Editing a minibinder against a DUF551 domain-containing protein

The target was a DUF551 domain-containing protein from Weeksellaceae.

Target sequence: MTKEQKIQEAYGEYWEEIKQYVNMNDGIAEVPSTVNRTEYLKKFKFIATWPDIGGFKQMLIPQSLEGLGDNNGWIKIESEEDLPKLTGLFWVMDSKYDAIGQAEWRSGRFVTRFNNLYQKDHISHYQPIEKPQPPIY

Starting binder sequence: SLDEEIEELLYEALESMFQAMSRIVVELREAGVDEELVERVAMSLMKAYDAFYRLVERVVEELRRRRQ

Folding the sequences together gives this model.
């Protein structure tokens, strides 16, 4: 499922009306005062009100799309250019088992903590594992 | 149900308030009111709307919880 399809699905029956106001990067709808928002407020999460030429606009998002703009930190692998650039530790999404695991990126492959290789087509996404900042004192 | 009627009324009130505050800002601009003052009015109205929305949200959550 593409990002675009995910956004469209989340807006459901309201998509055709609201799509002109939706930012396709993060899924947020910026709805102007010229549109009745009663049904949207029942269905979608209110983010903010903001000034607009026609008075105000309202920013809304379906709950299922929260975090879409940064994909909750996940990097989707669609081609070789998406793969990690440096060795390191990563959380990986194993799409075959619908599970999150740890892996090291080495020599063009994700390697488990037990030194086994993940299958190339099983990993759909990754994100870096960040170490905490060291103590100041 | 009565709870659903109250919920509908609350969302209608939010929409009515939003329309009224949008018209206020537009009318002030058309009347030639200083833009700095219009912006201060707009900011105050936004804060009022956000507060009202939060109250509506809490009430609707309670009404929905009662129906579970």
């Amino acid at each position: 499922m593409t990002k675009e399809q995910k956004i469209q699905e989340a807006y459901g029956e309201y998509w055709e009306e609201i799509k002109q106001y939706v930012n396709m990067n993060d899924g947020i709808a910026e709805v102007p005062s010229t549109v009745n928002r009663t049904e949207y407020l029942k269905k979608f999460k209110f983010i903010a009100t903001w000034p607009d030429i026609g008075g105000f606009k309202q920013m809304l998002i379906p709950q299922s799309l929260e975090g879409l703009g940064d994909n909750n930190g996940w990097i989707k692998i669609e081609s070789e250019e998406d793969l990690p650039k440096l060795t390191g530790l990563f959380w990986v999404m194993d799409s075959k088992y619908d599970a999150i695991g740890q892996a090291e990126w080495r020599s063009g492959r994700f390697v488990t903590r037990f030194n086994n290789l993940y299958q190339k087509d099983h990993i759909s996404h990754y994100q870096p594992i960040e170490k905490p900042q060291p103590p100041i004192y | 149900s009565l709870d659903e009627e109250i919920e509908e009324l609350l969302y209608e009130a939010l929409e009515s308030m939003f329309q009224a505050m949008s018209r206020i800002v537009v009318e002030l601009r058309e009347a030639g009111v200083d833009e700095e003052l219009v912006e201060r009015v707009a900011m105050s109205l936004m804060k009022a709307y956000d507060a009202f929305y939060r109250l509506v949200e809490r009430v609707v959550e309670e009404l929905r919880r009662r129906r579970q």

All structures and effects on binding described here were computed predictions, plausible perhaps, but never measured.

The first step made the edit A42→L in the binder's second helix, and predicted binding was essentially unchanged. Alanine already touched target F56, and the longer leucine reached target P51 as well. The extra nonpolar contact brought no evident benefit, so the starting design remained the parent sequence, the best design so far and the basis for the next edit.

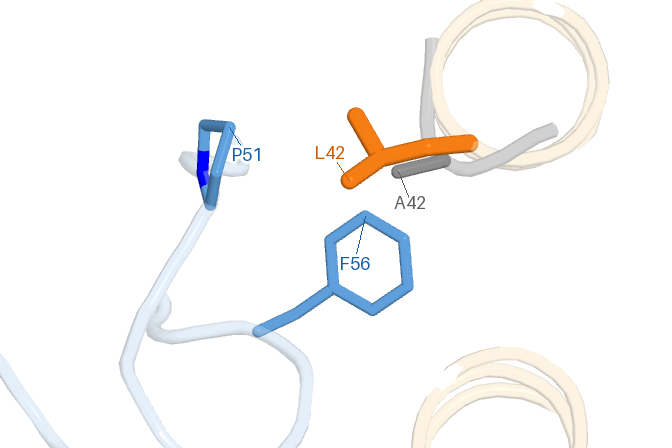
The binder edit A42→L beside target P51 and F56, with the old side chain in gray, the new one in orange and target residues in blue. Dashes in these pictures mark polar contacts in a single prediction; the text follows the consensus of the predictions, so the two can differ.

Step two combined E15→Q, F18→Y, R29→P and Y53→Q, and the variant was predicted to bind more weakly. It could not be placed reliably on the target, so its new contacts were unknown. Proline may have distorted the first helix, or glutamine may have been a poor substitute for the ring of binder Y53 against target F46. No single edit could be blamed, and none was kept.

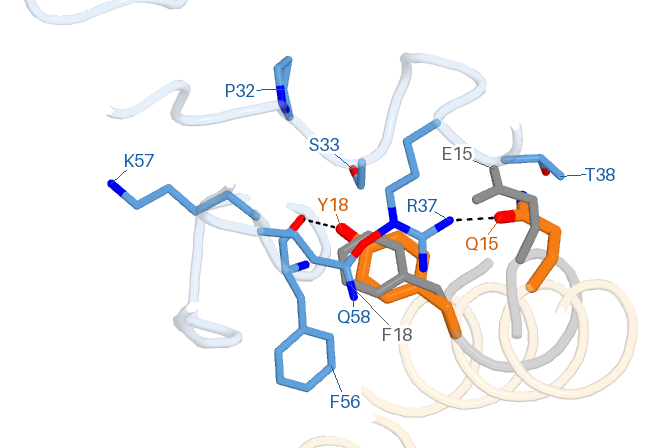
F18→Y and E15→Q, with target S33, R37, F56 and Q58.

Step three, S22→F in the first helix, was predicted to impair binding. The small serine had rested against target G55 and formed a hydrogen bond to the backbone of target F56. A phenyl ring cannot make a hydroxyl's hydrogen bonds and was probably too bulky so near the target's main chain, although no dependable bound structure emerged to confirm this. Serine stayed.

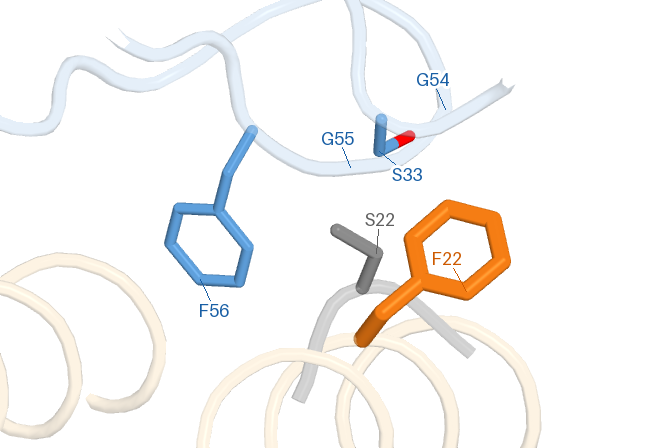
S22→F near target S33, G54, G55 and F56.

In step four, E15→Q alone left expected affinity about where it was. Binder E15, on the first helix, had formed a salt bridge with target R37 and a hydrogen bond to its backbone. Neutral glutamine gave these up but bonded to the side chain and backbone of target N36. The even exchange suggested that the negative charge was dispensable. The parent sequence was retained.

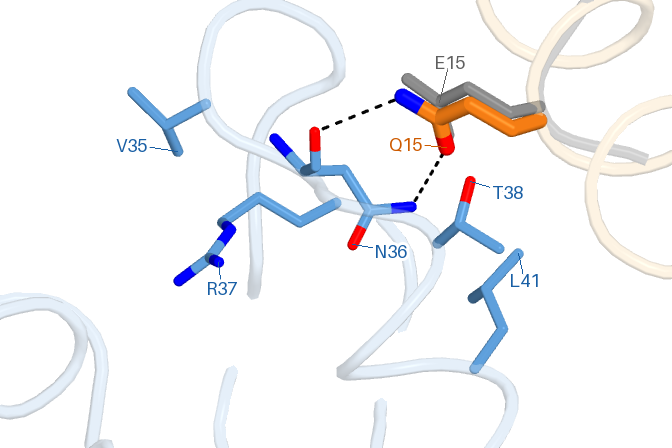
E15→Q alongside target N36, R37 and T38.

Step five made E15→L, and this design was predicted to bind more tightly. Leucine lost the polar bonds of glutamate but lay against target N36, R37 and now T38, where a loop enters a helix. Binder Y11 also gained contact with target T38. Even polar residues expose carbon atoms, and covering these was apparently worth more than a salt bridge that had to compete with water. The edit entered the parent sequence.

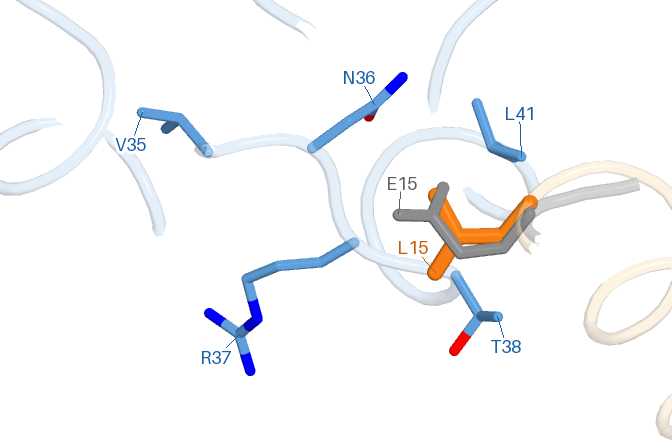
E15→L alongside target N36, R37 and T38.

Step six paired Y49→R with E57→D on the second helix and was expected to reduce affinity. Tyrosine had formed a hydrogen bond with target Q58, whereas arginine bonded to target T49 and leaned on target F46. Binder E57 had only grazed target F46, and the shorter aspartate made no lasting contact. Placing a charge within the interface may have been costly, but the two effects could not be separated. Both edits were dropped.

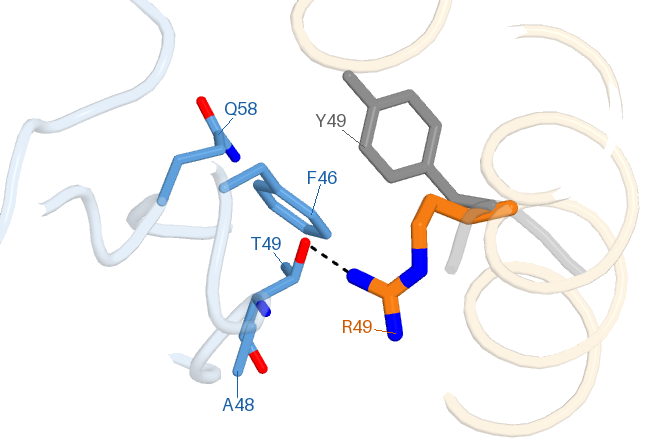
Y49→R with target F46, T49 and Q58.

With D50→T in step seven, predicted binding was stronger. Threonine kept the contact between this second-helix position and target F46, while losing the hydrogen bond that aspartate had made to target T49. An uncharged side chain with a methyl group was plausibly a better neighbor for an aromatic ring than a carboxylate, which is costly to remove from water. The edit was carried forward.

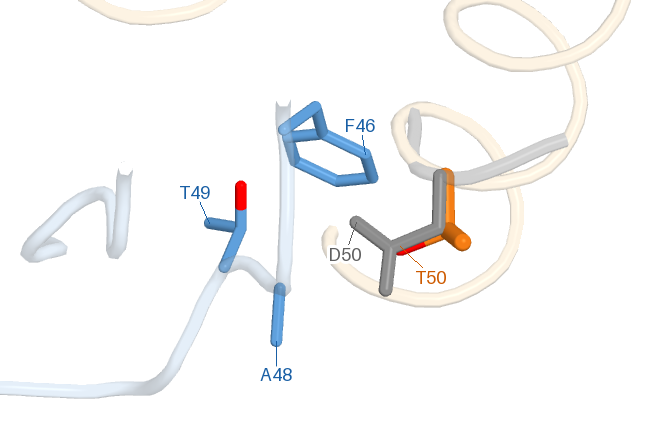
D50→T next to target F46, A48 and T49.

Step eight introduced F18→G, M21→Q, M46→Q and Y53→R, which together were predicted to impair binding. Binder F18 had spanned a broad patch that included target S33, T49, F56 and Q58, and glycine merely brushed it. The other edits put more polar side chains against target F56, T49 and F46, respectively. New hydrogen bonds from binder Q46 and R53 to the target backbone apparently did not repay the lost nonpolar surface. The set was discarded.

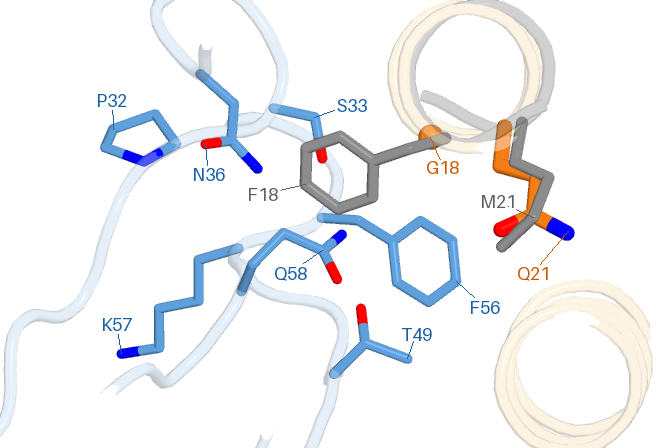
F18→G and M21→Q, with target S33, T49, F56 and Q58.

In step nine, Y11→F and Y49→L were expected to enhance affinity. On the first helix, phenylalanine met target T38, L41 and K42 just as tyrosine had, so those contacts needed no hydroxyl. On the second, leucine traded a hydrogen bond to target Q58 for contact with target F56. Binder L14 and L15 also settled against target L41. A more hydrophobic binding face may explain the gain, which belonged to the pair, and both edits joined the parent sequence.

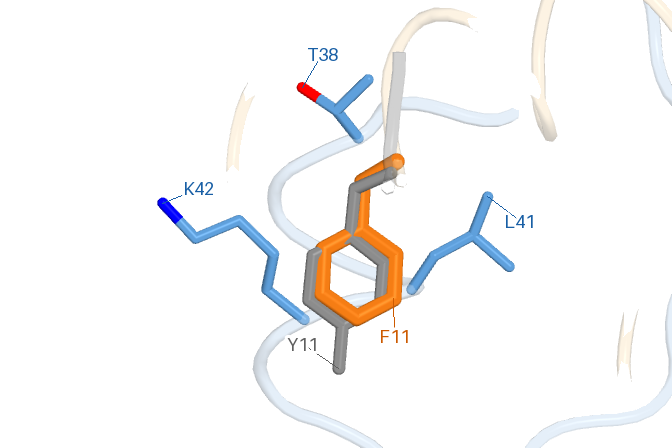
Y11→F beside target T38, L41 and K42.

Step ten brought together E8→R, L15→I, A42→F and L49→V, and predicted binding was much weaker. No trustworthy arrangement of the complex was found, leaving only the old contacts as a guide. Binder E8 had formed a salt bridge with target K42, which arginine would tend to repel. The other edits reshaped side chains lying against target L41, P51 and F56, and any of them could have contributed. The parent sequence stood.

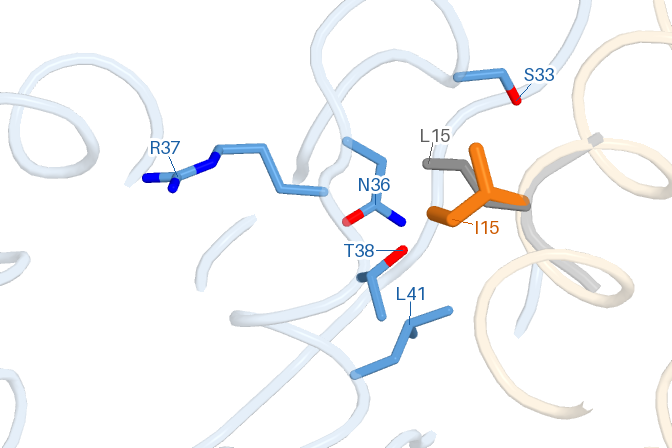
L15→I near target N36, R37, T38 and L41.

Step eleven, comprising F18→Y, Y53→H, R64→H and R67→M, was predicted to improve binding. Binder Y18 stayed on target T49 and Q58 but no longer touched target L41 or F46. Histidine at position 53 kept the contact with target F46, a ring that binder T50 and R54 now also reached, and R54 gained a hydrogen bond to the backbone of target I47. Near the binder's C-terminus, position 64 lost its bond to the backbone of target K42, and position 67 had no persistent contact before or after. All four edits were adopted, though this step alone could not divide the credit.

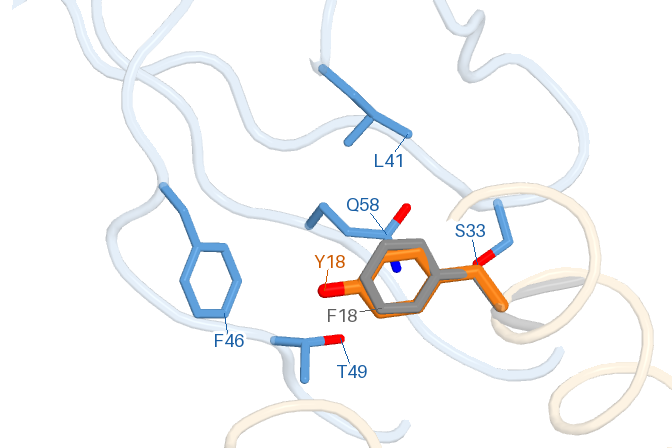
F18→Y with target L41, F46, T49 and Q58.

Step twelve made the reversion H53→Y, and the design was predicted to bind far more weakly. Either ring touched target F46, but with tyrosine, binder T50 lost that same residue, binder R54 lost its bond to target I47, and binder M46 parted from target P51. The smaller histidine perhaps let the second helix sit more snugly along the target's strand. This single edit showed that H53 mattered in this parent sequence, and it was retained.

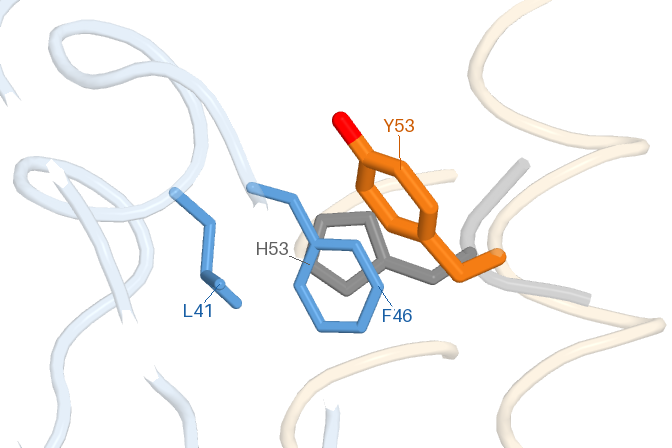
H53→Y beside target L41 and F46.

In step thirteen, R54→Q made no appreciable difference to predicted binding. Glutamine still rested on target F46 but lacked the hydrogen bond to the backbone of target I47. That bond therefore seemed to contribute little, and its loss alone was unlikely to explain the previous result. Arginine was left in place.

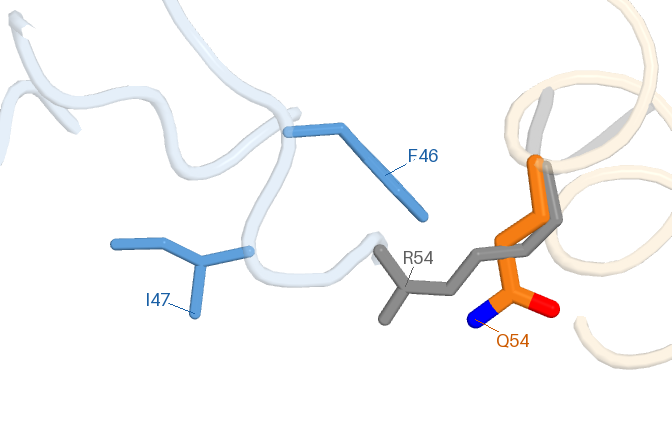
R54→Q next to target F46 and I47.

Step fourteen made L45→V on the second helix, and expected affinity stayed about level. Both side chains reached target F56, which suggested that a shorter nonpolar group was enough at this position. The edit was not carried forward.

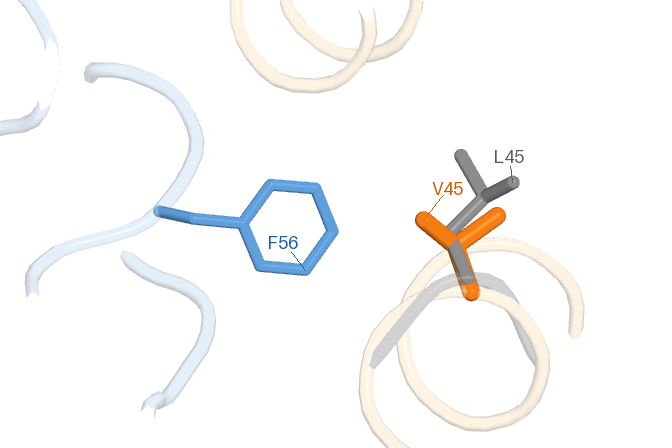
L45→V beside target F56.

Step fifteen, L14→S on the first helix, was expected to reduce affinity sharply. Leucine had made a hydrophobic contact with target L41, while the short, polar serine had no consistent partner on the target. Binder E57 also lost a hydrogen bond to the backbone of target F46. Nonpolar bulk seemed important here, possibly for supporting the binder's own helices as well as for covering the target. Leucine was kept.

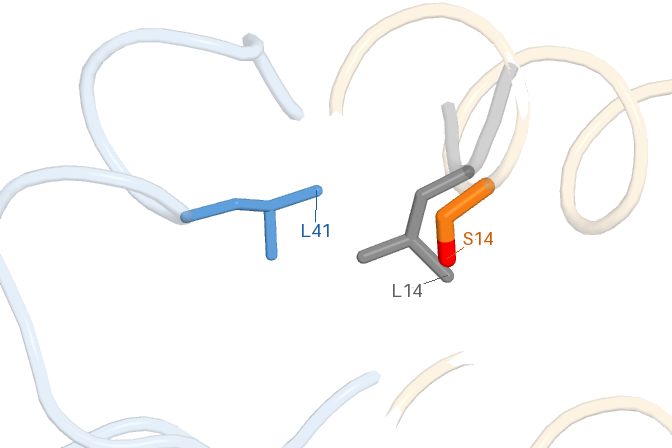
L14→S near target L41.

Step sixteen combined M21→F, M46→Y, L49→N and E57→V, and was predicted to impair binding severely. Binder F21 still met target F56, but the polar N49 hardly reached it. Binder Y46 touched target T49 and F56, abandoning the contacts that methionine had made with target W50 and P51. Valine could not replace the hydrogen bond from binder E57 to the target backbone, and binder T50 and R54 came away from target F46. Much of the second helix thus appeared to loosen, with no single edit identifiable as the cause. None was adopted.

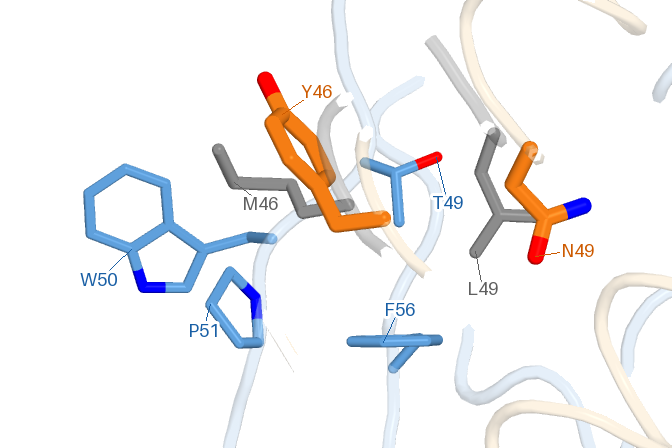
M46→Y and L49→N, with target T49, W50, P51 and F56.

After L15→V in step seventeen, predicted binding was weaker. Valine still touched T38 and L41 in the target's helix but fell short of N36 and R37 in the adjoining loop, and binder Q19 no longer rested against target S33. Nonpolar character alone was apparently insufficient without the reach of leucine. The parent sequence was unchanged.

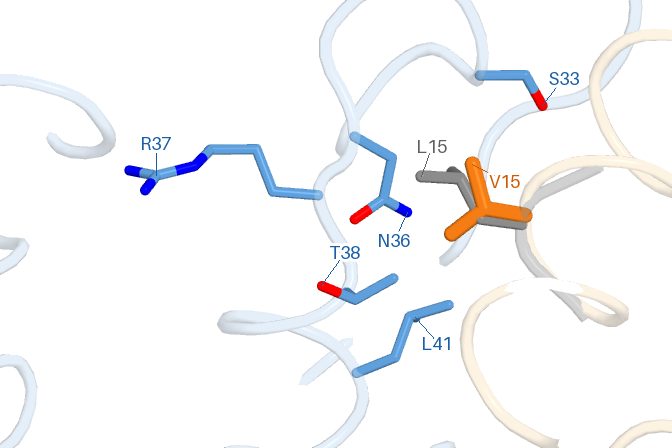
L15→V alongside target S33, N36, R37, T38 and L41.

The best design overall was the parent sequence established in step eleven. It carried Y11→F, E15→L, F18→Y, Y49→L, D50→T, Y53→H, R64→H and R67→M, and was predicted to bind far more tightly than the starting design, with a confidently modelled interface.

Final binder sequence: SLDEEIEELLFEALLSMYQAMSRIVVELREAGVDEELVERVAMSLMKALTAFHRLVERVVEELHRRMQ

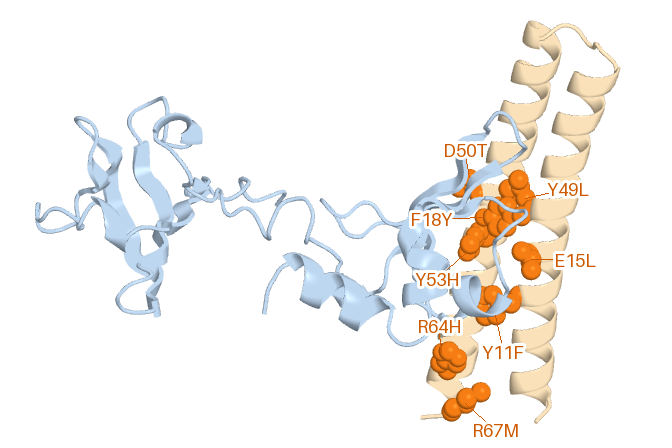
The whole final complex, with the target in pale blue, the binder in pale orange and side chains that differ from the start as orange spheres.

Taken together, the predictions favored a largely nonpolar binding face spread over target L41, F46 and F56. On the binder's first helix, the clearest preferences were leucine at position 14, against target L41, and leucine at 15, long enough to extend from there to target N36 and R37. A small serine at 22 suited the close approach to target G55 and the neighboring backbone. Aromatic rings at binder positions 11 and 18 and a glutamate at 8, facing target K42, completed this side, although these were tested only in combinations.

On the second helix, the predictions favored histidine over tyrosine at 53 and threonine over aspartate at 50, both against target F46. With less direct support, they also favored methionine at 46 across target T49 to P51, leucine at 49 joining binder M21 around target F56, and a glutamate at 57 able to reach the target backbone. Binder positions 42, 45 and 54 each tolerated a moderate substitution, and an added contact or hydrogen bond did not by itself mean stronger predicted binding. The changes to avoid were a bulky residue at 22, a small polar one at 14, a shortened one at 15 and tyrosine at 53. The combined edits also cautioned against removing the ring at 18 or placing arginine or asparagine at 49.